A nanobody against a putative pterin-4-alpha-carbinolamine dehydratase

The starting design is a 123-residue nanobody (VHH) that sets its three binding loops, CDR1, CDR2 and CDR3, against a mostly helical surface of its target, a putative pterin-4-alpha-carbinolamine dehydratase from Paenibacillaceae. Nothing here is measured: both the structures and the effects of mutations are computed predictions.

Target sequence: MSKLSAEQIAVYLRKLQSWKFENSALHKTYRLPSFAASIRFVQQIAAAAESANHHPDLYIRSDRVTVSLTTHDANGVTGKDFSLAQQIDSISSSL

Starting design: QVQLVESGGALVQPGGSLRLSCAASGFTFSLYSMRWYRQAPGKEREWVAGIEPFTGTISYEDSVKGRFTISRDDARNTVYLQMNSLKPEDTAVYYCAAALNLLGRSISDIDYWGQGTQVTVSS

The predicted pose of the binder on its target:
Amino acid sequence: MSKLSAEQIAVYLRKLQSWKFENSALHKTYRLPSFAASIRFVQQIAAAAESANHHPDLYIRSDRVTVSLTTHDANGVTGKDFSLAQQIDSISSSL
Amino acid sequence: QVQLVESGGALVQPGGSLRLSCAASGFTFSLYSMRWYRQAPGKEREWVAGIEPFTGTISYEDSVKGRFTISRDDARNTVYLQMNSLKPEDTAVYYCAAALNLLGRSISDIDYWGQGTQVTVSS
């Protein structure tokens, strides 16, 4: 899968909320009601990542979860990253 | 200005074939999931088929699988629906649709709609 140009990434970012493109990756930080909620969120992200065979970097700090997405084989962001980003936003909305 | 213009709808006998086309302009076609929906008289608009950007992954609603083939030509900004072995139940207005949302098939997930083209299958 080919990496997206900056222009293509900008088109997708306009449809997403609070995602940003930096250092060849997509990033978003979610705030959860509790640490337990952060862990449940991460567990659901893990299930989606396994199903997609595409895995984010996850950083958990108490009630905050930062998700970073890139496609290493493409040396940049691809459609797989945006697909998983949309899935993670959907998971967040249903907590 | 965004446009999706469907063509190819016609009256055809059961067992017949049609090829629908949807010409797109005014947006970056290669980034969008392209989909076909249909709406029979008195019914809700329903998803028929989709083809994803980048991967080209194709999916179909169960009742059309094996009979319909979706394809896209990013160089010509066009999506197609080849419909074979048509049945009276396929009678509907067929709509071309474009979405940046790669997950949802709901009509509320669609960014742009075409005007529709009528397909009628009757003896």

Residues are numbered sequentially along each chain, without an antibody numbering scheme. In CDR1, the binder's Leu31 rests against target Gln8, Val11 and Tyr12, with a backbone hydrogen bond to Tyr12. In CDR2, Phe54 lies against target Leu4, Tyr12 and Gly79, while Thr55 meets target Met1.

In CDR3, Leu100 sits against target Val11, Tyr12 and Lys15, and Leu102 against target Ser83; both leucines make backbone hydrogen bonds to target Gln86. The binder's Leu103 covers target Gln86 and Gln87, and its Asp111 forms a salt bridge with target Lys15.

All mutations are in the binder. Each mutant is made from, and compared with, the best design so far, called the baseline.

1. What does Leu103→Phe do to the starting design? Result: The mutant is predicted to bind more weakly, and the baseline stays. Leu103 lies against target Gln86 and Gln87, whereas with phenylalanine the nanobody cannot be placed reliably on the target. Both side chains are hydrophobic, one branched and the other a flat ring, and the contacts do not show why the exchange is costly in this sequence.

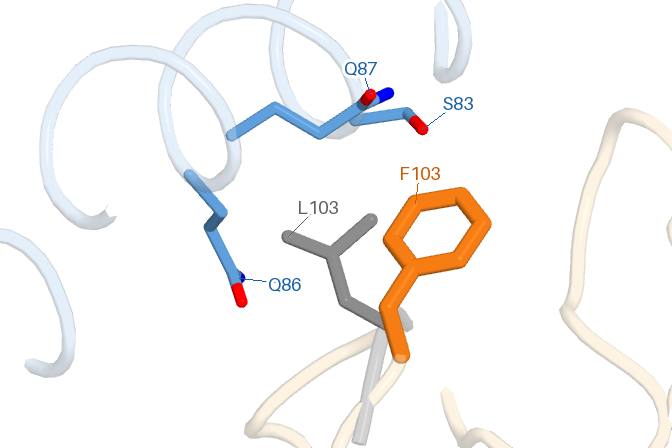
Leu103→Phe beside target Ser83, Gln86 and Gln87, with the old side chain in gray, the new one in orange and target residues in blue. These views use one predicted model apiece and draw its polar contacts as dashes; some don't hold up in repeat predictions, and the text doesn't count them.

2. How do Pro53→Glu, Leu100→Lys and Asn101→Leu fare together? Result: This mutant is predicted to bind much more weakly and is set aside. In the baseline, Pro53 only grazes target Tyr12 and Asn101 only grazes target Gln86, while Leu100 is well seated against target Val11, Tyr12 and Lys15. The mutant has no dependable binding position. A lysine would bring positive charge to a largely nonpolar patch beside target Lys15, which is a plausible cause, though the other mutations may contribute.

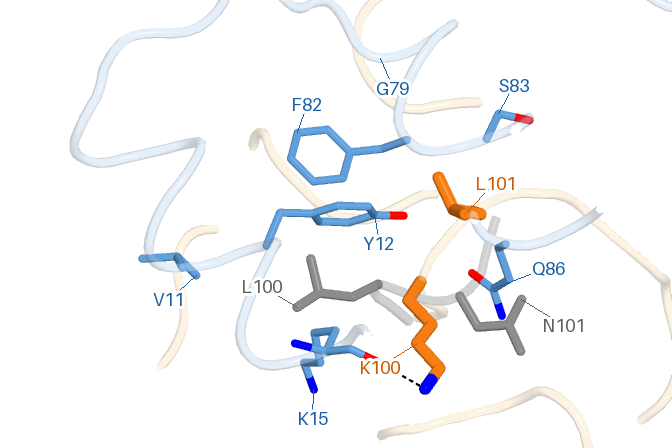
Leu100→Lys and Asn101→Leu, with target residues including Val11, Tyr12, Lys15 and Gln86.

3. What follows from Leu100→Asp, Asn101→Tyr and Leu103→Thr? Result: Predicted binding is far weaker, so the starting design remains the baseline. The leucines that lie against target Val11, Tyr12 and Lys15 and against target Gln86 and Gln87 both become polar, and the arrangement of the complex becomes uncertain. Aspartate could in principle pair with target Lys15, but any such gain appears too small to rescue this combination.

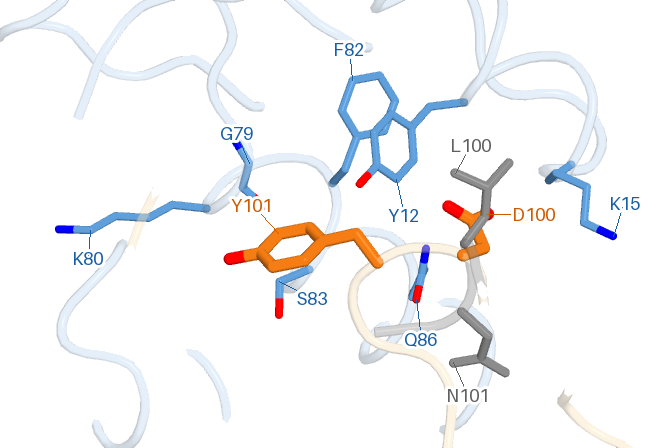
Leu100→Asp and Asn101→Tyr laid onto the baseline's pose, near target Tyr12, Lys15, Phe82 and Gln86.

4. What happens when Thr28→Asp and Glu52→Arg accompany Leu103→Phe? Result: The mutant is predicted to bind more tightly and becomes the baseline, with all three mutations. Phe103 keeps the leucine's contacts with target Gln86 and Gln87 and also reaches target Ser83. Asp28 brushes target Gln8, where threonine had no lasting contact, and position 52 has no steady partner before or after. Meanwhile, Phe54 loses its contact with target Leu4, and Thr55 eases away from target Met1. Since Leu103→Phe alone is unfavorable in mutant 1, the gain seems to depend on one or both of its companions.

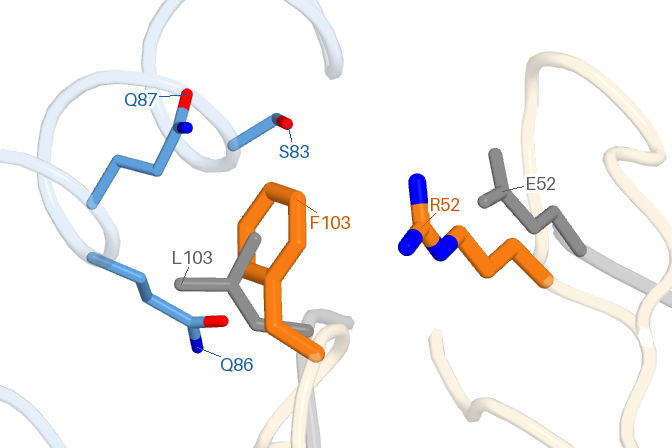
Leu103→Phe and Glu52→Arg, with target Ser83, Gln86 and Gln87.

5. How does Leu31→Asp affect the new baseline? Result: The nanobody is predicted to bind much more weakly, and leucine stays. Leu31 fits against target Gln8, Val11 and Tyr12, but with aspartate no trustworthy complex emerges. This single mutation points to a need for nonpolar surface here, since a carboxylate is costly to remove from water and is a poor partner for valine or an aromatic ring.

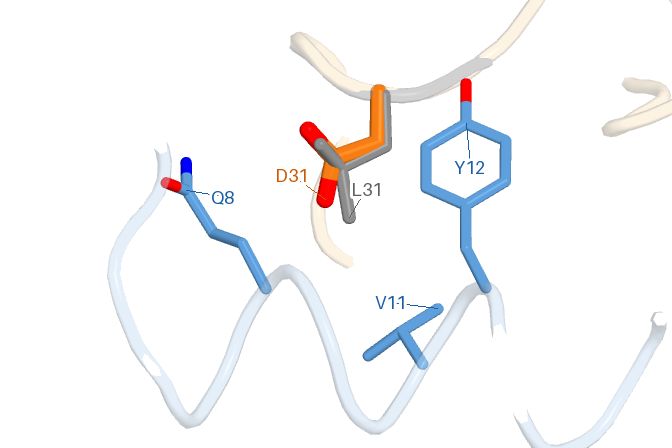
Leu31→Asp superimposed on the baseline's pose, beside target Gln8, Val11 and Tyr12.

6. What is the effect of Leu31→Trp, Thr55→Trp and Leu100→Tyr? Result: Together they give much weaker predicted binding, and none is kept. Thr55 makes only glancing contact with target Met1, but Leu31 and Leu100 both press against target Val11 and Tyr12. With large aromatic groups at all three positions, the nanobody has no well-defined placement. Crowding around that shared patch is a reasonable inference, although this mutant cannot say which ring is responsible.

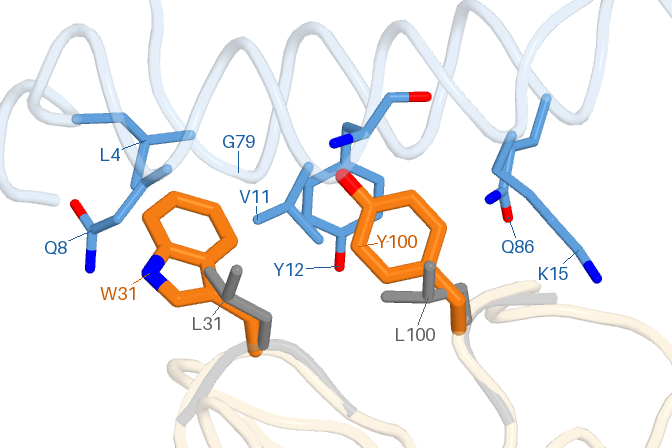
Leu100→Tyr and Leu31→Trp laid onto the baseline's pose, with target residues including Gln8, Val11, Tyr12 and Lys15.

7. Where do Leu31→Thr and Thr55→Ala lead? Result: This pair is predicted to bind far more weakly, leaving the baseline unchanged. The mutant's contacts are too uncertain to read. Thr55 has only its faint contact with target Met1 to lose, so suspicion falls on position 31, where a shorter, more polar threonine would probably cover less of target Val11 and Tyr12.

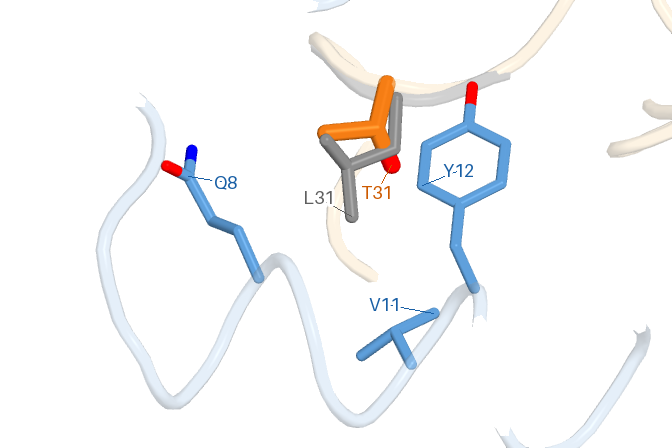
Leu31→Thr overlaid on the baseline's pose, next to target Gln8, Val11 and Tyr12.

8. How does a mutant with Ser30→Tyr, Phe54→Leu and Leu100→Phe compare? Result: It is predicted to bind much more weakly and is dropped. In the baseline, Ser30 skims target Gln8, Phe54 lies against target Met1, Tyr12 and Gly79, and Leu100 also meets target Tyr12. No reliable arrangement survives the mutations. Positions 54 and 100 both remain hydrophobic, which suggests that shape matters too, though the added bulk at position 30 could also be at fault.

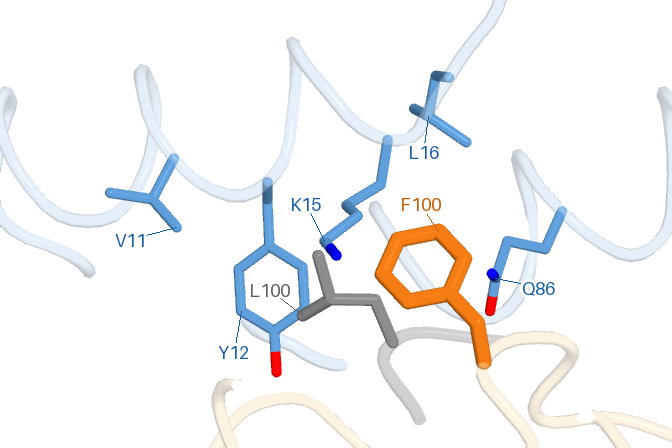
Leu100→Phe among target Val11, Tyr12, Lys15, Leu16 and Gln86.

9. What do Asn101→Arg and Arg105→Asn do? Result: The nanobody is predicted to bind more tightly, and both mutations join the baseline. Asn101 lightly contacts target Gln86, and the longer arginine extends that light contact to target Ser90. Position 105 has no persistent contact with either side chain. In effect a positive charge moves along CDR3 toward a polar part of the target, but such faint contacts do not explain the gain or assign it to either mutation.

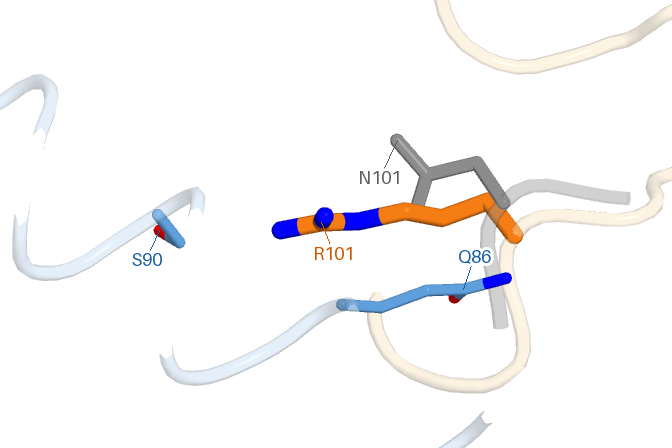
Asn101→Arg beside target Gln86 and Ser90.

10. What does Leu100→Tyr do by itself? Result: The mutant is predicted to bind much more weakly, so Leu100 remains. The leucine's fit against target Val11, Tyr12 and Lys15, with its backbone hydrogen bond to target Gln86, gives way to an uncertain complex. Unlike mutant 6, this one isolates the position. Lysine, aspartate and phenylalanine here also belong to mutants with much weaker predicted binding, consistent with a site that suits a nonpolar side chain of leucine's size and shape.

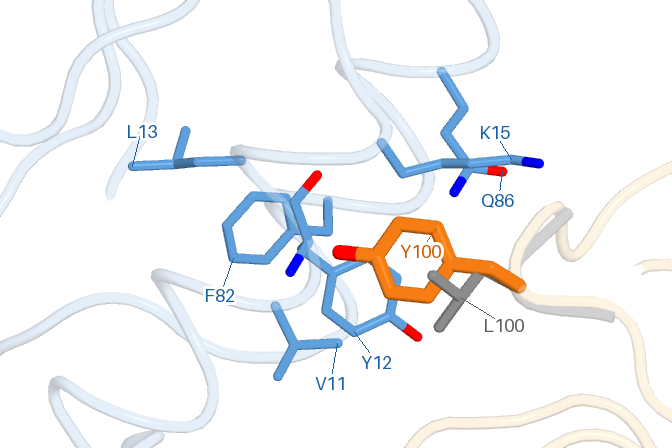
Leu100→Tyr laid onto the baseline's pose, with target residues including Val11, Tyr12, Lys15 and Gln86.

11. How does the design respond to Ile107→Glu? Result: It is predicted to bind about as tightly as before, and the baseline keeps isoleucine. Neither side chain makes a lasting contact with the target. That probably explains why even a switch from hydrophobic to charged matters so little at this CDR3 position.

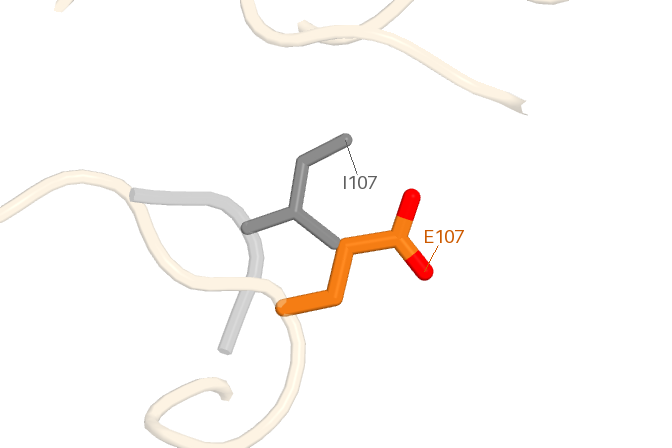
Ile107→Glu, with no target residue close enough to be drawn.

12. What comes of Leu31→Val with Arg101→Ser? Result: Much weaker binding is predicted, and neither mutation is carried forward. Leu31 is closely engaged with target Gln8, Val11 and Tyr12, while Arg101 just reaches target Gln86 and Ser90. The mutant cannot be positioned with confidence. Valine is nonpolar but one carbon shorter than leucine, so it may fall short of the patch, though loss of the arginine may add to the cost.

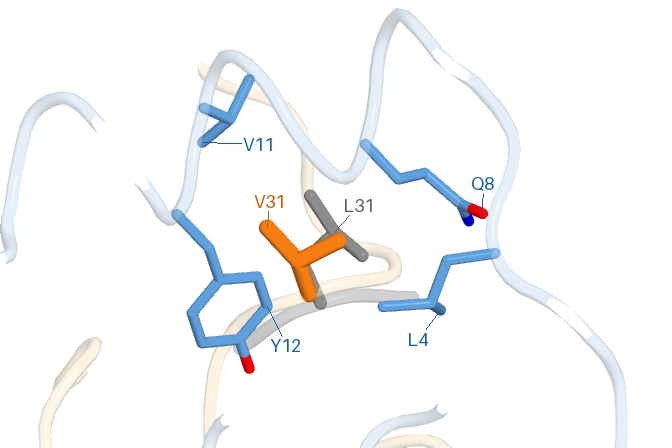
Leu31→Val near target Leu4, Gln8, Val11 and Tyr12.

13. What happens with Arg52→Leu, Arg101→Asn and Phe103→Leu? Result: Predicted binding is essentially unchanged, and the baseline stands. Position 52 still has no steady partner, Asn101 grazes target Gln86 without reaching Ser90, and Leu103 covers target Gln86 and Gln87 as the phenylalanine does. All three replaced residues come from earlier gains, yet none appears indispensable. Their effects may be small, or they may offset one another.

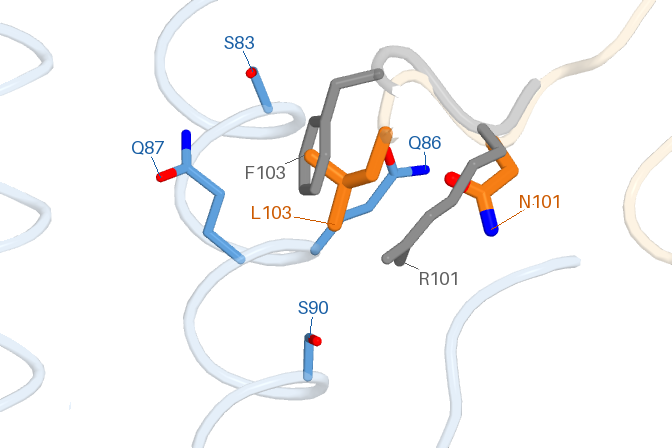
Phe103→Leu and Arg101→Asn, with target Ser83, Gln86, Gln87 and Ser90.

14. What is the outcome of Leu102→Gln? Result: This mutant is predicted to bind more weakly, so leucine is retained. Leu102 lies against target Ser83 and Gln86, with a backbone hydrogen bond to Gln86. Glutamine preserves all of this and adds a hydrogen bond to target Ser83, so the contacts alone do not explain the loss. One possibility is that the new bond fails to repay the cost of taking an amide out of water.

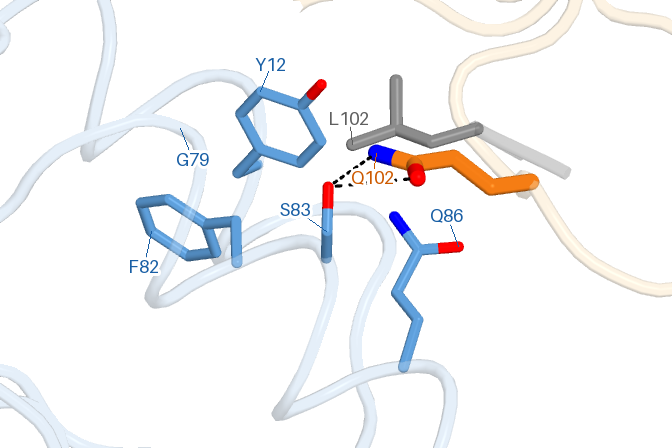
Leu102→Gln among target Tyr12, Gly79, Phe82, Ser83 and Gln86.

15. How do Tyr32→Met, Phe54→Leu and Phe103→Val act in combination? Result: The nanobody is predicted to bind far more weakly, and the baseline is kept. Tyr32 only brushes target Val11, Phe54 spreads across target Met1, Leu4, Tyr12 and Gly79, and Phe103 covers target Gln86 and Gln87. Without these rings, the binding position is unresolved. Phe54→Leu also occurs in mutant 8, hinting that the broad ring is useful there, but neither mutant separates it from its companions.

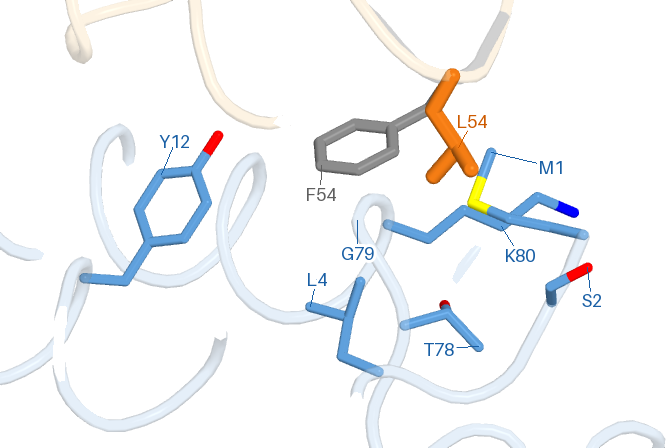
Phe54→Leu overlaid on the baseline's pose, with target residues including Met1, Leu4, Tyr12 and Gly79.

16. What does Asp111→Tyr change? Result: The mutant is predicted to bind much more weakly and is discarded. Asp111 forms a salt bridge with target Lys15, and with tyrosine there is no convincing placement of the nanobody. A neutral ring cannot replace the charge pairing, which is the likely reason, though its bulk may also interfere.

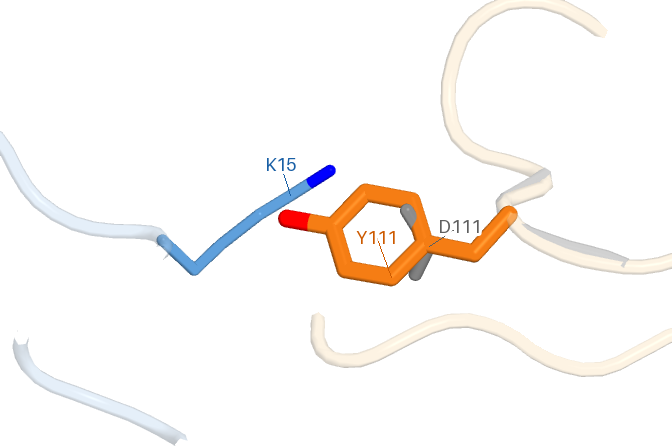
Asp111→Tyr laid onto the baseline's pose, beside target Lys15.

17. How does Tyr32→Phe fare? Result: The mutant is predicted to bind more tightly and becomes the baseline. Tyr32 makes marginal contact with target Val11, while Phe32 has no steady contact with the target. The gain belongs to this mutation, which removes only a hydroxyl group, but its contacts do not account for it. A subtle change in how CDR1 sits is one possibility.

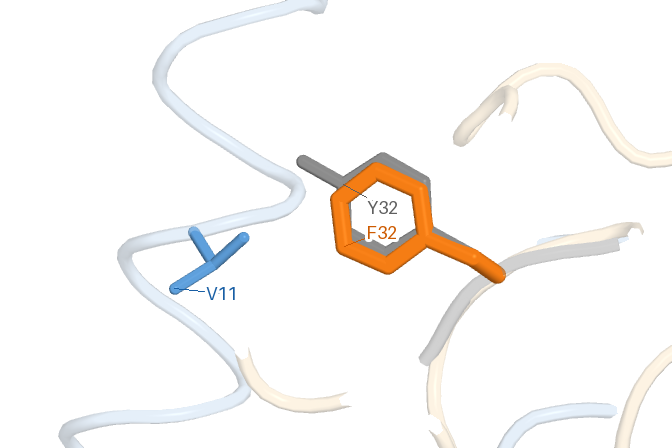
Tyr32→Phe near target Val11.

Mutant 17 is the best design overall, carrying Thr28→Asp, Tyr32→Phe, Glu52→Arg, Asn101→Arg, Leu103→Phe and Arg105→Asn. It is predicted to bind much more tightly than the starting design, with moderate confidence in the modelled interface. In this complex, Asp28 forms a hydrogen bond with target Gln8, and Leu102 reaches target Tyr12 as well as Ser83 and Gln86.

Final design: QVQLVESGGALVQPGGSLRLSCAASGFDFSLFSMRWYRQAPGKEREWVAGIRPFTGTISYEDSVKGRFTISRDDARNTVYLQMNSLKPEDTAVYYCAAALRLFGNSISDIDYWGQGTQVTVSS

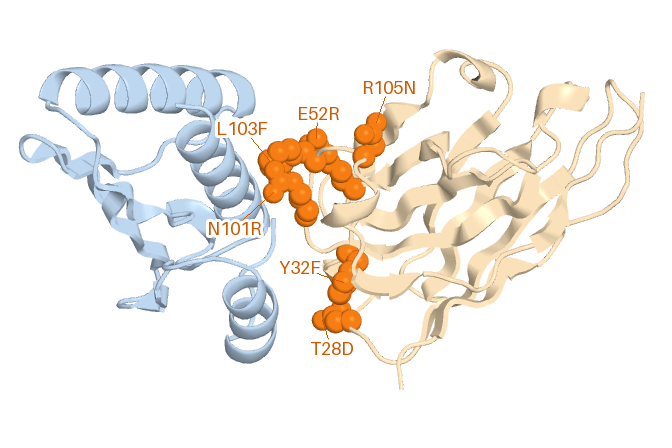
The whole final complex, with the target in pale blue, the binder in pale orange and the side chains that differ from the start as orange spheres.

The predictions favor a binder that surrounds target Tyr12 and neighboring Val11 with closely fitted nonpolar side chains. Leucine is preferred at binder positions 31 and 100, which also make backbone hydrogen bonds to target Tyr12 and Gln86, respectively. Every mutant that replaces either leucine is predicted to bind much more weakly. Leucine is also favored over glutamine at 102, as is an aspartate at 111 to pair with target Lys15. Phenylalanine appears to suit position 54, although that evidence comes only from combined mutations.

The binder has more freedom around this core. Position 103 can cover target Gln86 and Gln87 with leucine or phenylalanine, depending on the rest of the sequence, and positions 52, 101 and 107 each accept more than one kind of side chain. Phenylalanine is favored over tyrosine at 32, while Asp28 and Asn105 belong to favorable combinations without individual proof. The predictions argue against charged, shorter or aromatic side chains at 31 and 100, against giving up the salt bridge, and against trading a fitted leucine for a polar group merely because it adds a hydrogen bond.